A binder for this site had to reconcile two kinds of chemistry. The exposed face of this small domain mixes greasy side chains (tyrosine, leucine, alanine, proline and methionine) with glutamate, arginine, lysine and histidine. Apolar surface rewards close packing, but charged groups are costly to bury without a partner, so a side chain that suits one spot may fail a few ångströms away. The target was the ferrous iron transporter FeoA-like domain-containing protein, and the binder was an antibody Fv with a heavy chain (HC) and a light chain (LC). Every structure and every effect on binding described here was computed, not measured, and would need experiments to confirm it. Residues are numbered sequentially along each chain shown.

Target: MSESIQLHLLQRGQHGTITKVNGTGALRRRFVEMGIVKGETILLERHAPLGDPMAYFIKGYHLALRKEEAAQIEVVLG

Starting Fv: VH: QVQLKQSDAELVKPGASVKISCKASGYTFEIYAMHWVKQKPEQGLDWIGYILPMIDWTKYNEKFKDKVTLTADKSSSTASMHLNSLTSEDSAVYFCKRTGPGEFYWGQGTTLTVSS VL: DILMTQSHKFMSTSVGDRVSITCKASQDVKNNVAWYQQKPGRSPKVLIYSASSRYTGVPDRFTGSGSGTDFTLTISNVQSEDLTDYFCQQDYSPHSTFGVGTKLELK

The predicted pose of the binder on its target:
């Protein structure tokens, strides 16, 4: 049983399965609109040199997240 | 409503360079990748690459990496594809596309004709 | 790269028929397959995504099935406007790839 971590802690090339989406109001609606929901697999493809923002691949498409947005999402490795 | 509006058809000579643009509206331009696809009449669709505007990150199909440069201008919500050293093999229709959760938006296509 | 193979470049049918167009992936792509229709001079129009989800506004006669490596687009009660090109696409990997297409023609 894998320990969950915050999404921004994935390393390049790692996959995580989303276990929890935190945040409320507009932020949570935004995550749902972007397809960021429990059970989905997400891959960190790359981040900017300073670690923010980050480029992810989820559900067949690429999207960028800020570190503080990614920190609201929990994943288990694999 | 999401729209992708591409620049007009181009007729250019061999050896020249050209820029094909794709202006996006109706969504947050910088957070989704903009993909480019080539289609020759007798051939299927060839994925060229994408640009993710927020971090200015590009990924290219190896087949196209020496032919194509992708750029994005966040202030105008415009992605551009630059093709260099044009030959007749570059004559095709080029599409931009943006894919998201249950979302599949394509530009109208830009016809490039390379002719002497 | 993941190769998407459509074994039939051309298929003949008649209005009112049922036709199935197949697509095979060179590796497991789960359900991350989309089907497109493309009419001459137009951009591709998505019909099916996630292997079997019908896109908004697409008629019920279009259905998608399959998972893993074998995928099928089925058109029931073929209409004259359906006699055009169909492509499969995988979005499983960051390097999206397309089938070469299948042209549906009048018998």

In the starting model, HC Y32, T99 and P101 gathered around target Y61, while HC L52, M54, I55 and W57 covered the stretch from target P53 to A55 and reached L63 and A64. HC Y50 hydrogen-bonded to target E45. LC D91 and P94 covered the edge near target F57, G60 and H62.

The first candidate carried HC G100E, in the CDR-H3 loop. Its predicted affinity was much lower, so the starting design remained the incumbent. G100 had only grazed target Y61, and E100 could not be placed with confidence in the model. Perhaps this position had little room for any side chain, charged or not.

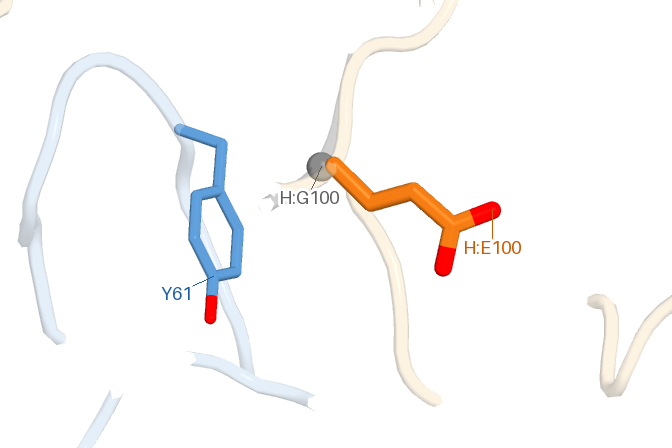
Close-up of HC G100E, with the old side chain in gray, the new one in orange and target Y61 in blue. Throughout, dashed lines are the polar contacts of just the one model drawn; the text goes by what most predictions agree on, which may be fewer bonds.

Next came HC P101H, one residue along the same loop. Predicted affinity was much higher, and this candidate became the incumbent. Both the proline and the histidine packed against target M34, G35 and Y61, so the list of neighbors does not explain the gain, and the HC Y50 hydrogen bond to target E45 was even lost. A tentative reading is that a compact aromatic ring with polar nitrogens suited this mixed pocket better than proline's aliphatic ring.

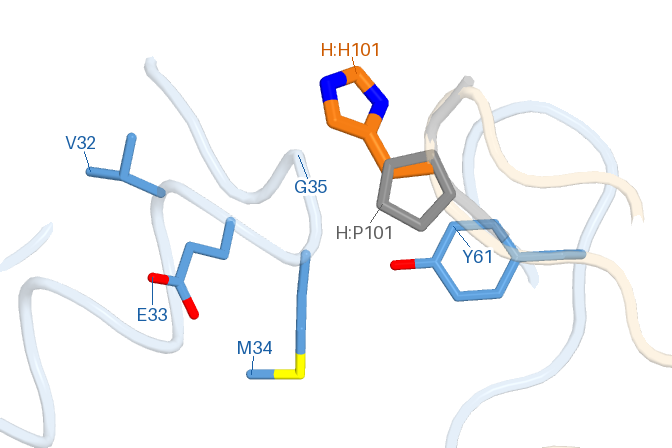
Close-up of HC P101H with target V32, E33, M34, G35 and Y61.

HC L52I, in CDR-H2, followed. It left predicted affinity essentially unchanged, and the incumbent stayed. L52 had packed on target A55 and A64; I52 made only glancing contact with those two and H62. HC W57 let go of target A55, while the HC Y50 hydrogen bond to target E45 returned. Leucine and isoleucine are equally apolar and alike in size, which may be why so little changed.

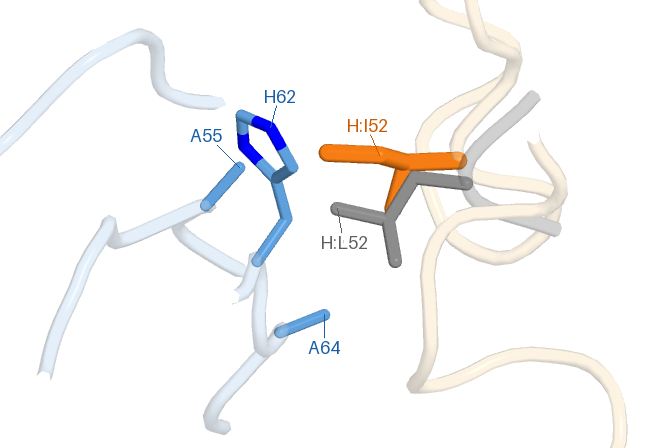
Close-up of HC L52I with target A55, H62 and A64.

Two edits then arrived together: HC T58W, at the end of CDR-H2, and LC H95L, in CDR-L3. Predicted affinity was higher, and the pair was carried forward in a new incumbent. Neither position held a steady target contact before or after. Nearby, HC I55 gained packing on target A55 while HC W57 lost its packing on E45 and A55. These contacts do not account for the improvement, nor can it be assigned to either edit.

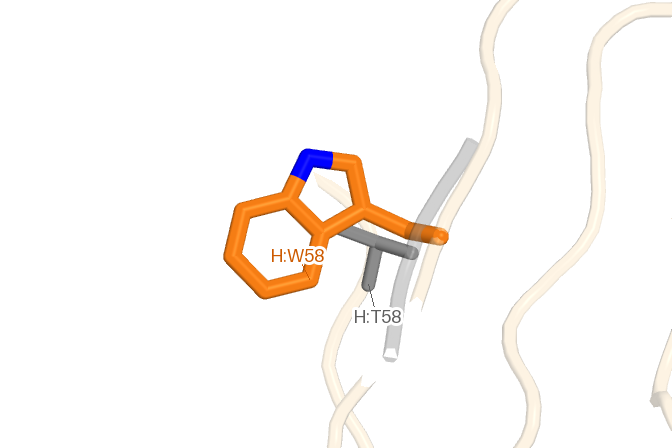
Close-up of HC T58W, with no target residue close enough to be drawn.

HC G100Y returned to the CDR-H3 glycine, this time with an aromatic side chain. The prediction was a much lower affinity, and the incumbent was kept. Unlike the glycine, Y100 did pack on target Y61, yet that added contact did not rescue the candidate. With glutamate and tyrosine both failing here, the shared feature was the presence of a sizeable side chain, not its charge.

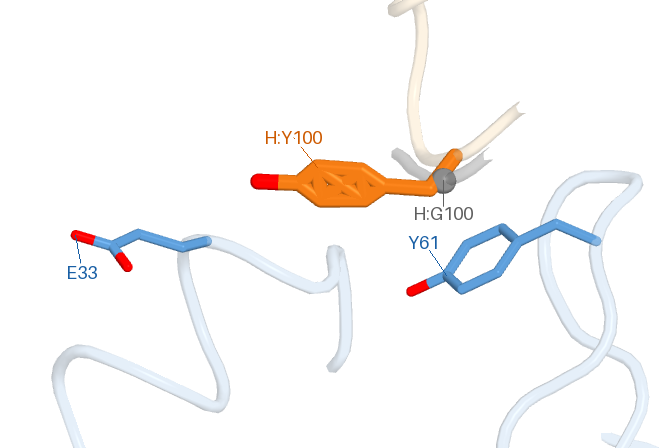
Close-up of HC G100Y with target E33 and Y61.

HC L52I was also tried on the newer incumbent. Once again predicted affinity was about the same, and L52 was retained. The leucine's packing on target A55 and A64 gave way to light touches on E45, A55, H62 and A64. The swap of one aliphatic side chain for another appeared neutral in this background too.

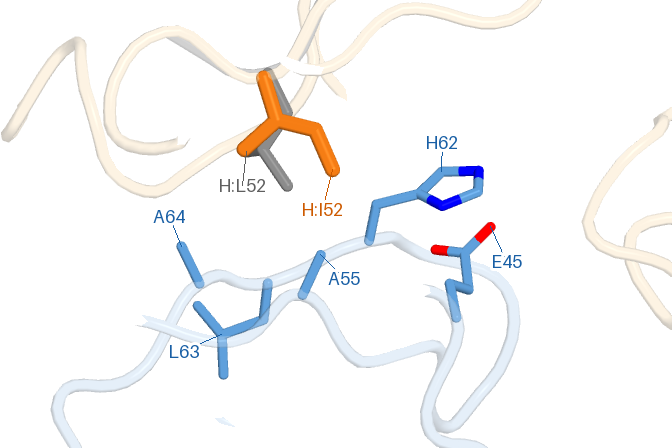
Close-up of HC L52I with target E45, A55, H62, L63 and A64.

The following candidate combined HC L52I with two further edits, HC I55Y in CDR-H2 and HC T99V in CDR-H3. This time predicted affinity was higher, and all three edits entered the incumbent. I52 now packed on target H62. At position 55, isoleucine had covered target R46, P53 and A55, whereas tyrosine lay against A48, P49 and P53. V99 kept the threonine's contact with target Y61, and HC W57 gained packing on H47, P53 and M54. Since L52I alone had been neutral twice, the gain probably depended on I55Y, T99V or the combination, but nothing separated them.

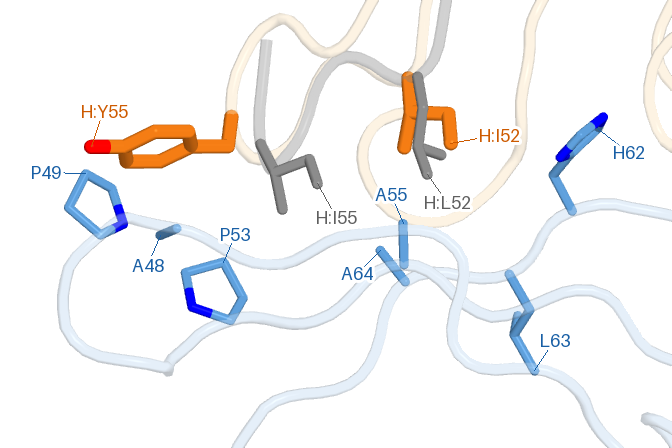
Close-up of HC I55Y and L52I with target A48, P49, P53, A55, H62, L63 and A64.

HC E30D, HC W57S and LC D91H were tested as a set. Predicted affinity was much lower, and the incumbent was unchanged. W57 had spread across target R46, H47, A48, P53, M54 and A55; S57 replaced all that packing with a hydrogen bond to R46. D30 lost a marginal touch on target A64, H91 still packed on G60, and HC Y55 lost P49. Losing the large aromatic surface of W57 is the likeliest cause, though the three edits were never separated.

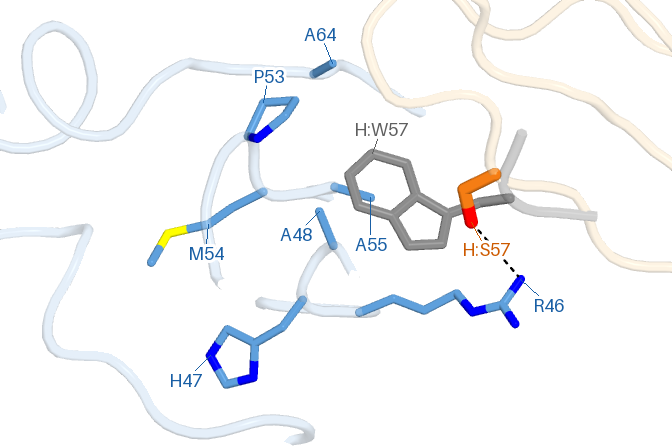
Close-up of HC W57S with target R46, H47, A48, P53, M54, A55 and A64.

HC H101L put a purely aliphatic side chain where the incumbent had histidine. Predicted affinity was much lower, so H101 stayed. The histidine had packed on target E33, M34, G35 and Y61; leucine kept the last three, lost E33 and picked up K59. Leucine cannot offer a polar group beside the charged E33, which may be part of the penalty.

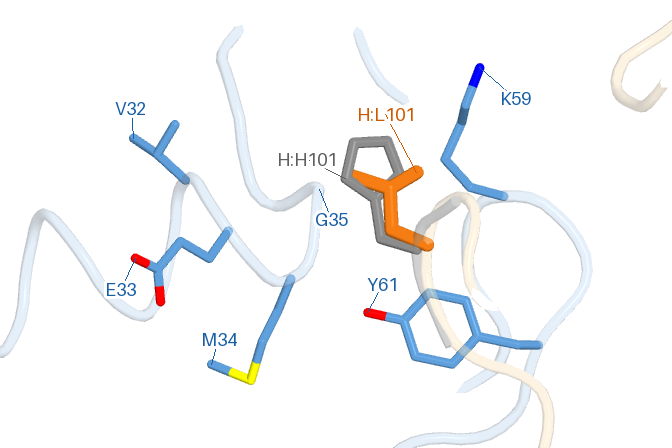
Close-up of HC H101L with target V32, E33, M34, G35, K59 and Y61.

At the same position, HC H101W tested a larger aromatic ring. It too had a much lower predicted affinity, and the incumbent stood. The contacts matched those of the leucine: M34, G35, K59 and Y61 on the target, without E33. Aromaticity alone was evidently not enough, and tryptophan's extra bulk may have been a poor fit.

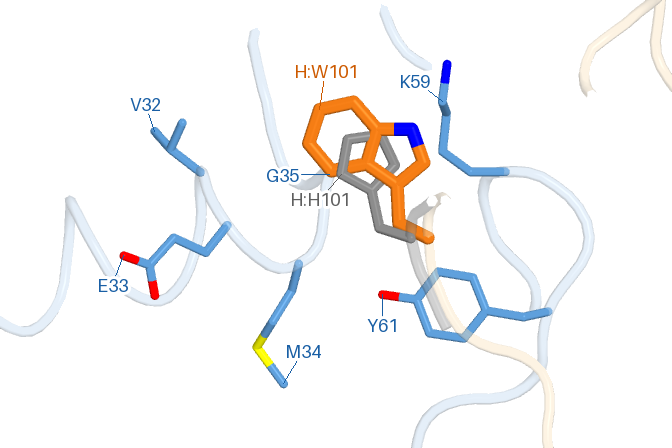
Close-up of HC H101W with target V32, E33, M34, G35, K59 and Y61.

Another candidate joined HC Y55L to HC V99I. Predicted affinity did not move appreciably, and the incumbent was kept. L55 exchanged the tyrosine's packing on target A48 and P49 for contacts with H47, M54 and A55, holding on to P53. I99 packed on target Y61 just as V99 had. HC W57 gained E45 but lost H47 and P53, and HC I52 lost H62. Apolar surface was kept at both edited positions, which could explain the near balance, although opposing effects of the two edits cannot be excluded.

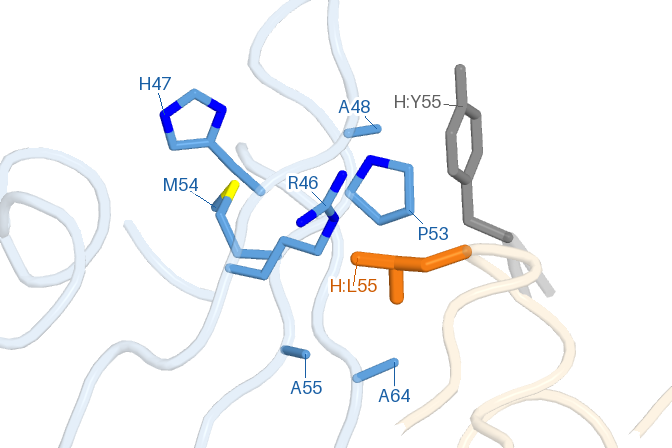
Close-up of HC Y55L with target R46, H47, A48, P53, M54, A55 and A64.

HC Y32M, in CDR-H1, came paired with HC Y50D, in CDR-H2. Predicted affinity was much lower, and both tyrosines were retained. Y32 had packed on target Y61 and L63, while Y50 had packed on H62 and hydrogen-bonded to E45. The model placed neither replacement with confidence. An aspartate facing the like-charged target E45 would be expected to be unfavorable, but the loss of Y32 could have mattered as much.

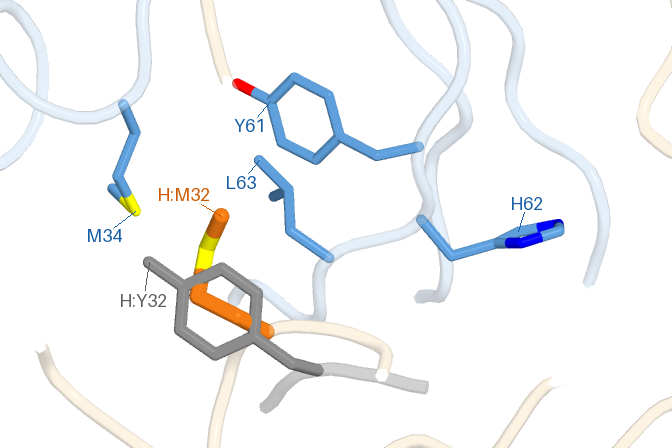
Close-up of HC Y32M with target M34, Y61, H62 and L63.

HC I31M and HC G100V were then introduced together. The outcome was again a much lower predicted affinity, leaving the incumbent in place. I31 had packed on target L63 and A64 and shared a backbone-to-backbone hydrogen bond with A64; M31 held no steady contact. V100 only grazed target Y61, as the glycine had. HC Y32 also lost Y61, and HC H101 lost E33. The vanished I31 contacts offer a plausible reason, but the valine at the sensitive glycine position may have contributed.

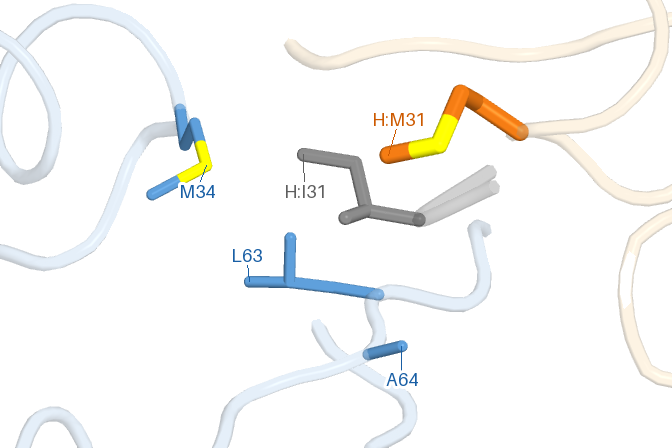
Close-up of HC I31M with target M34, L63 and A64.

HC Y55R was combined with two CDR-L3 edits, LC Y92S and LC S93D. Predicted affinity was lower, and the incumbent was not replaced. R55 kept only target P53 from the tyrosine's set of A48, P49 and P53. The LC residues had merely grazed target F57, and their replacements made no steady contact. Further losses were the HC Y50 hydrogen bond to E45, HC I52 packing on H62 and LC D91 packing on G60. A charged arginine may suit this alanine and proline surface less well than tyrosine, but the LC edits cloud that reading.

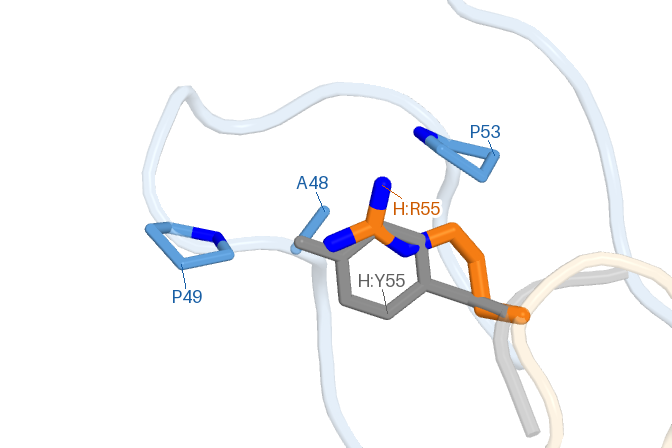
Close-up of HC Y55R with target A48, P49 and P53.

HC Y55S was paired with LC P94A. Predicted affinity was much lower, and the incumbent remained. S55 only brushed target P53. LC P94 had packed on target E45 and F57 and made a backbone hydrogen bond to H62, whereas A94 barely reached E45 and H62. HC Y50 lost its hydrogen bond to E45, and HC I52 its packing on H62. Both edits trimmed apolar surface, a likely common cause, but their shares are unknown.

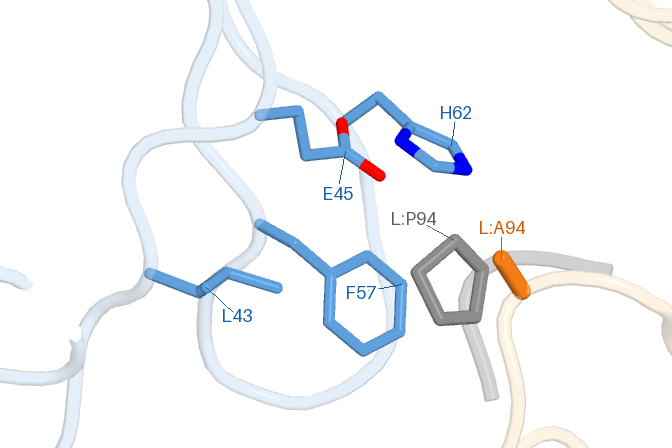
Close-up of LC P94A with target L43, E45, F57 and H62.

The overall best was therefore the candidate that had brought in HC L52I, I55Y and T99V on top of HC P101H, HC T58W and LC H95L. Its predicted affinity was much higher than that of the starting design. In its final model, the backbone of HC W58 also hydrogen-bonded to target R46.

Best Fv: VH: QVQLKQSDAELVKPGASVKISCKASGYTFEIYAMHWVKQKPEQGLDWIGYIIPMYDWWKYNEKFKDKVTLTADKSSSTASMHLNSLTSEDSAVYFCKRVGHGEFYWGQGTTLTVSS VL: DILMTQSHKFMSTSVGDRVSITCKASQDVKNNVAWYQQKPGRSPKVLIYSASSRYTGVPDRFTGSGSGTDFTLTISNVQSEDLTDYFCQQDYSPLSTFGVGTKLELK

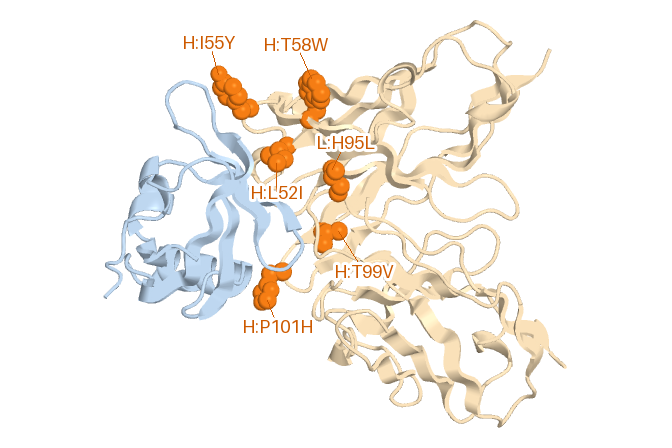
The whole final complex, with the target in pale blue, the binder in pale orange and the side chains that differ from the start as orange spheres.

For this target, the predictions most clearly favored histidine at HC 101, beside target E33, M34, G35 and Y61. Proline, leucine and tryptophan all did worse there, so greasiness or ring size alone was not the answer. Next to it, HC 100 was best left as glycine: glutamate and tyrosine each failed alone, and valine failed in company.

Across CDR-H2, the predictions favored broad apolar cover. A large aromatic at HC 57 appeared valuable over target R46 to A48 and P53 to A55, though its removal was tested only alongside other edits. At HC 55, tyrosine and leucine looked comparable, while candidates with arginine or serine fared worse, again with other edits present. HC 52 accepted either leucine or isoleucine, and small apolar side chains at HC 99 kept contact with target Y61.

At the edges, the safer course was to keep HC I31 against target L63 and A64, HC Y32 against Y61 and L63, HC Y50 near E45 and H62, and LC P94 against E45 and F57. Each was changed only in combination, so its individual weight is uncertain. What the predictions advised against was adding a side chain at HC 100, placing acid near target E45, and shrinking the side chains that cover the apolar surface.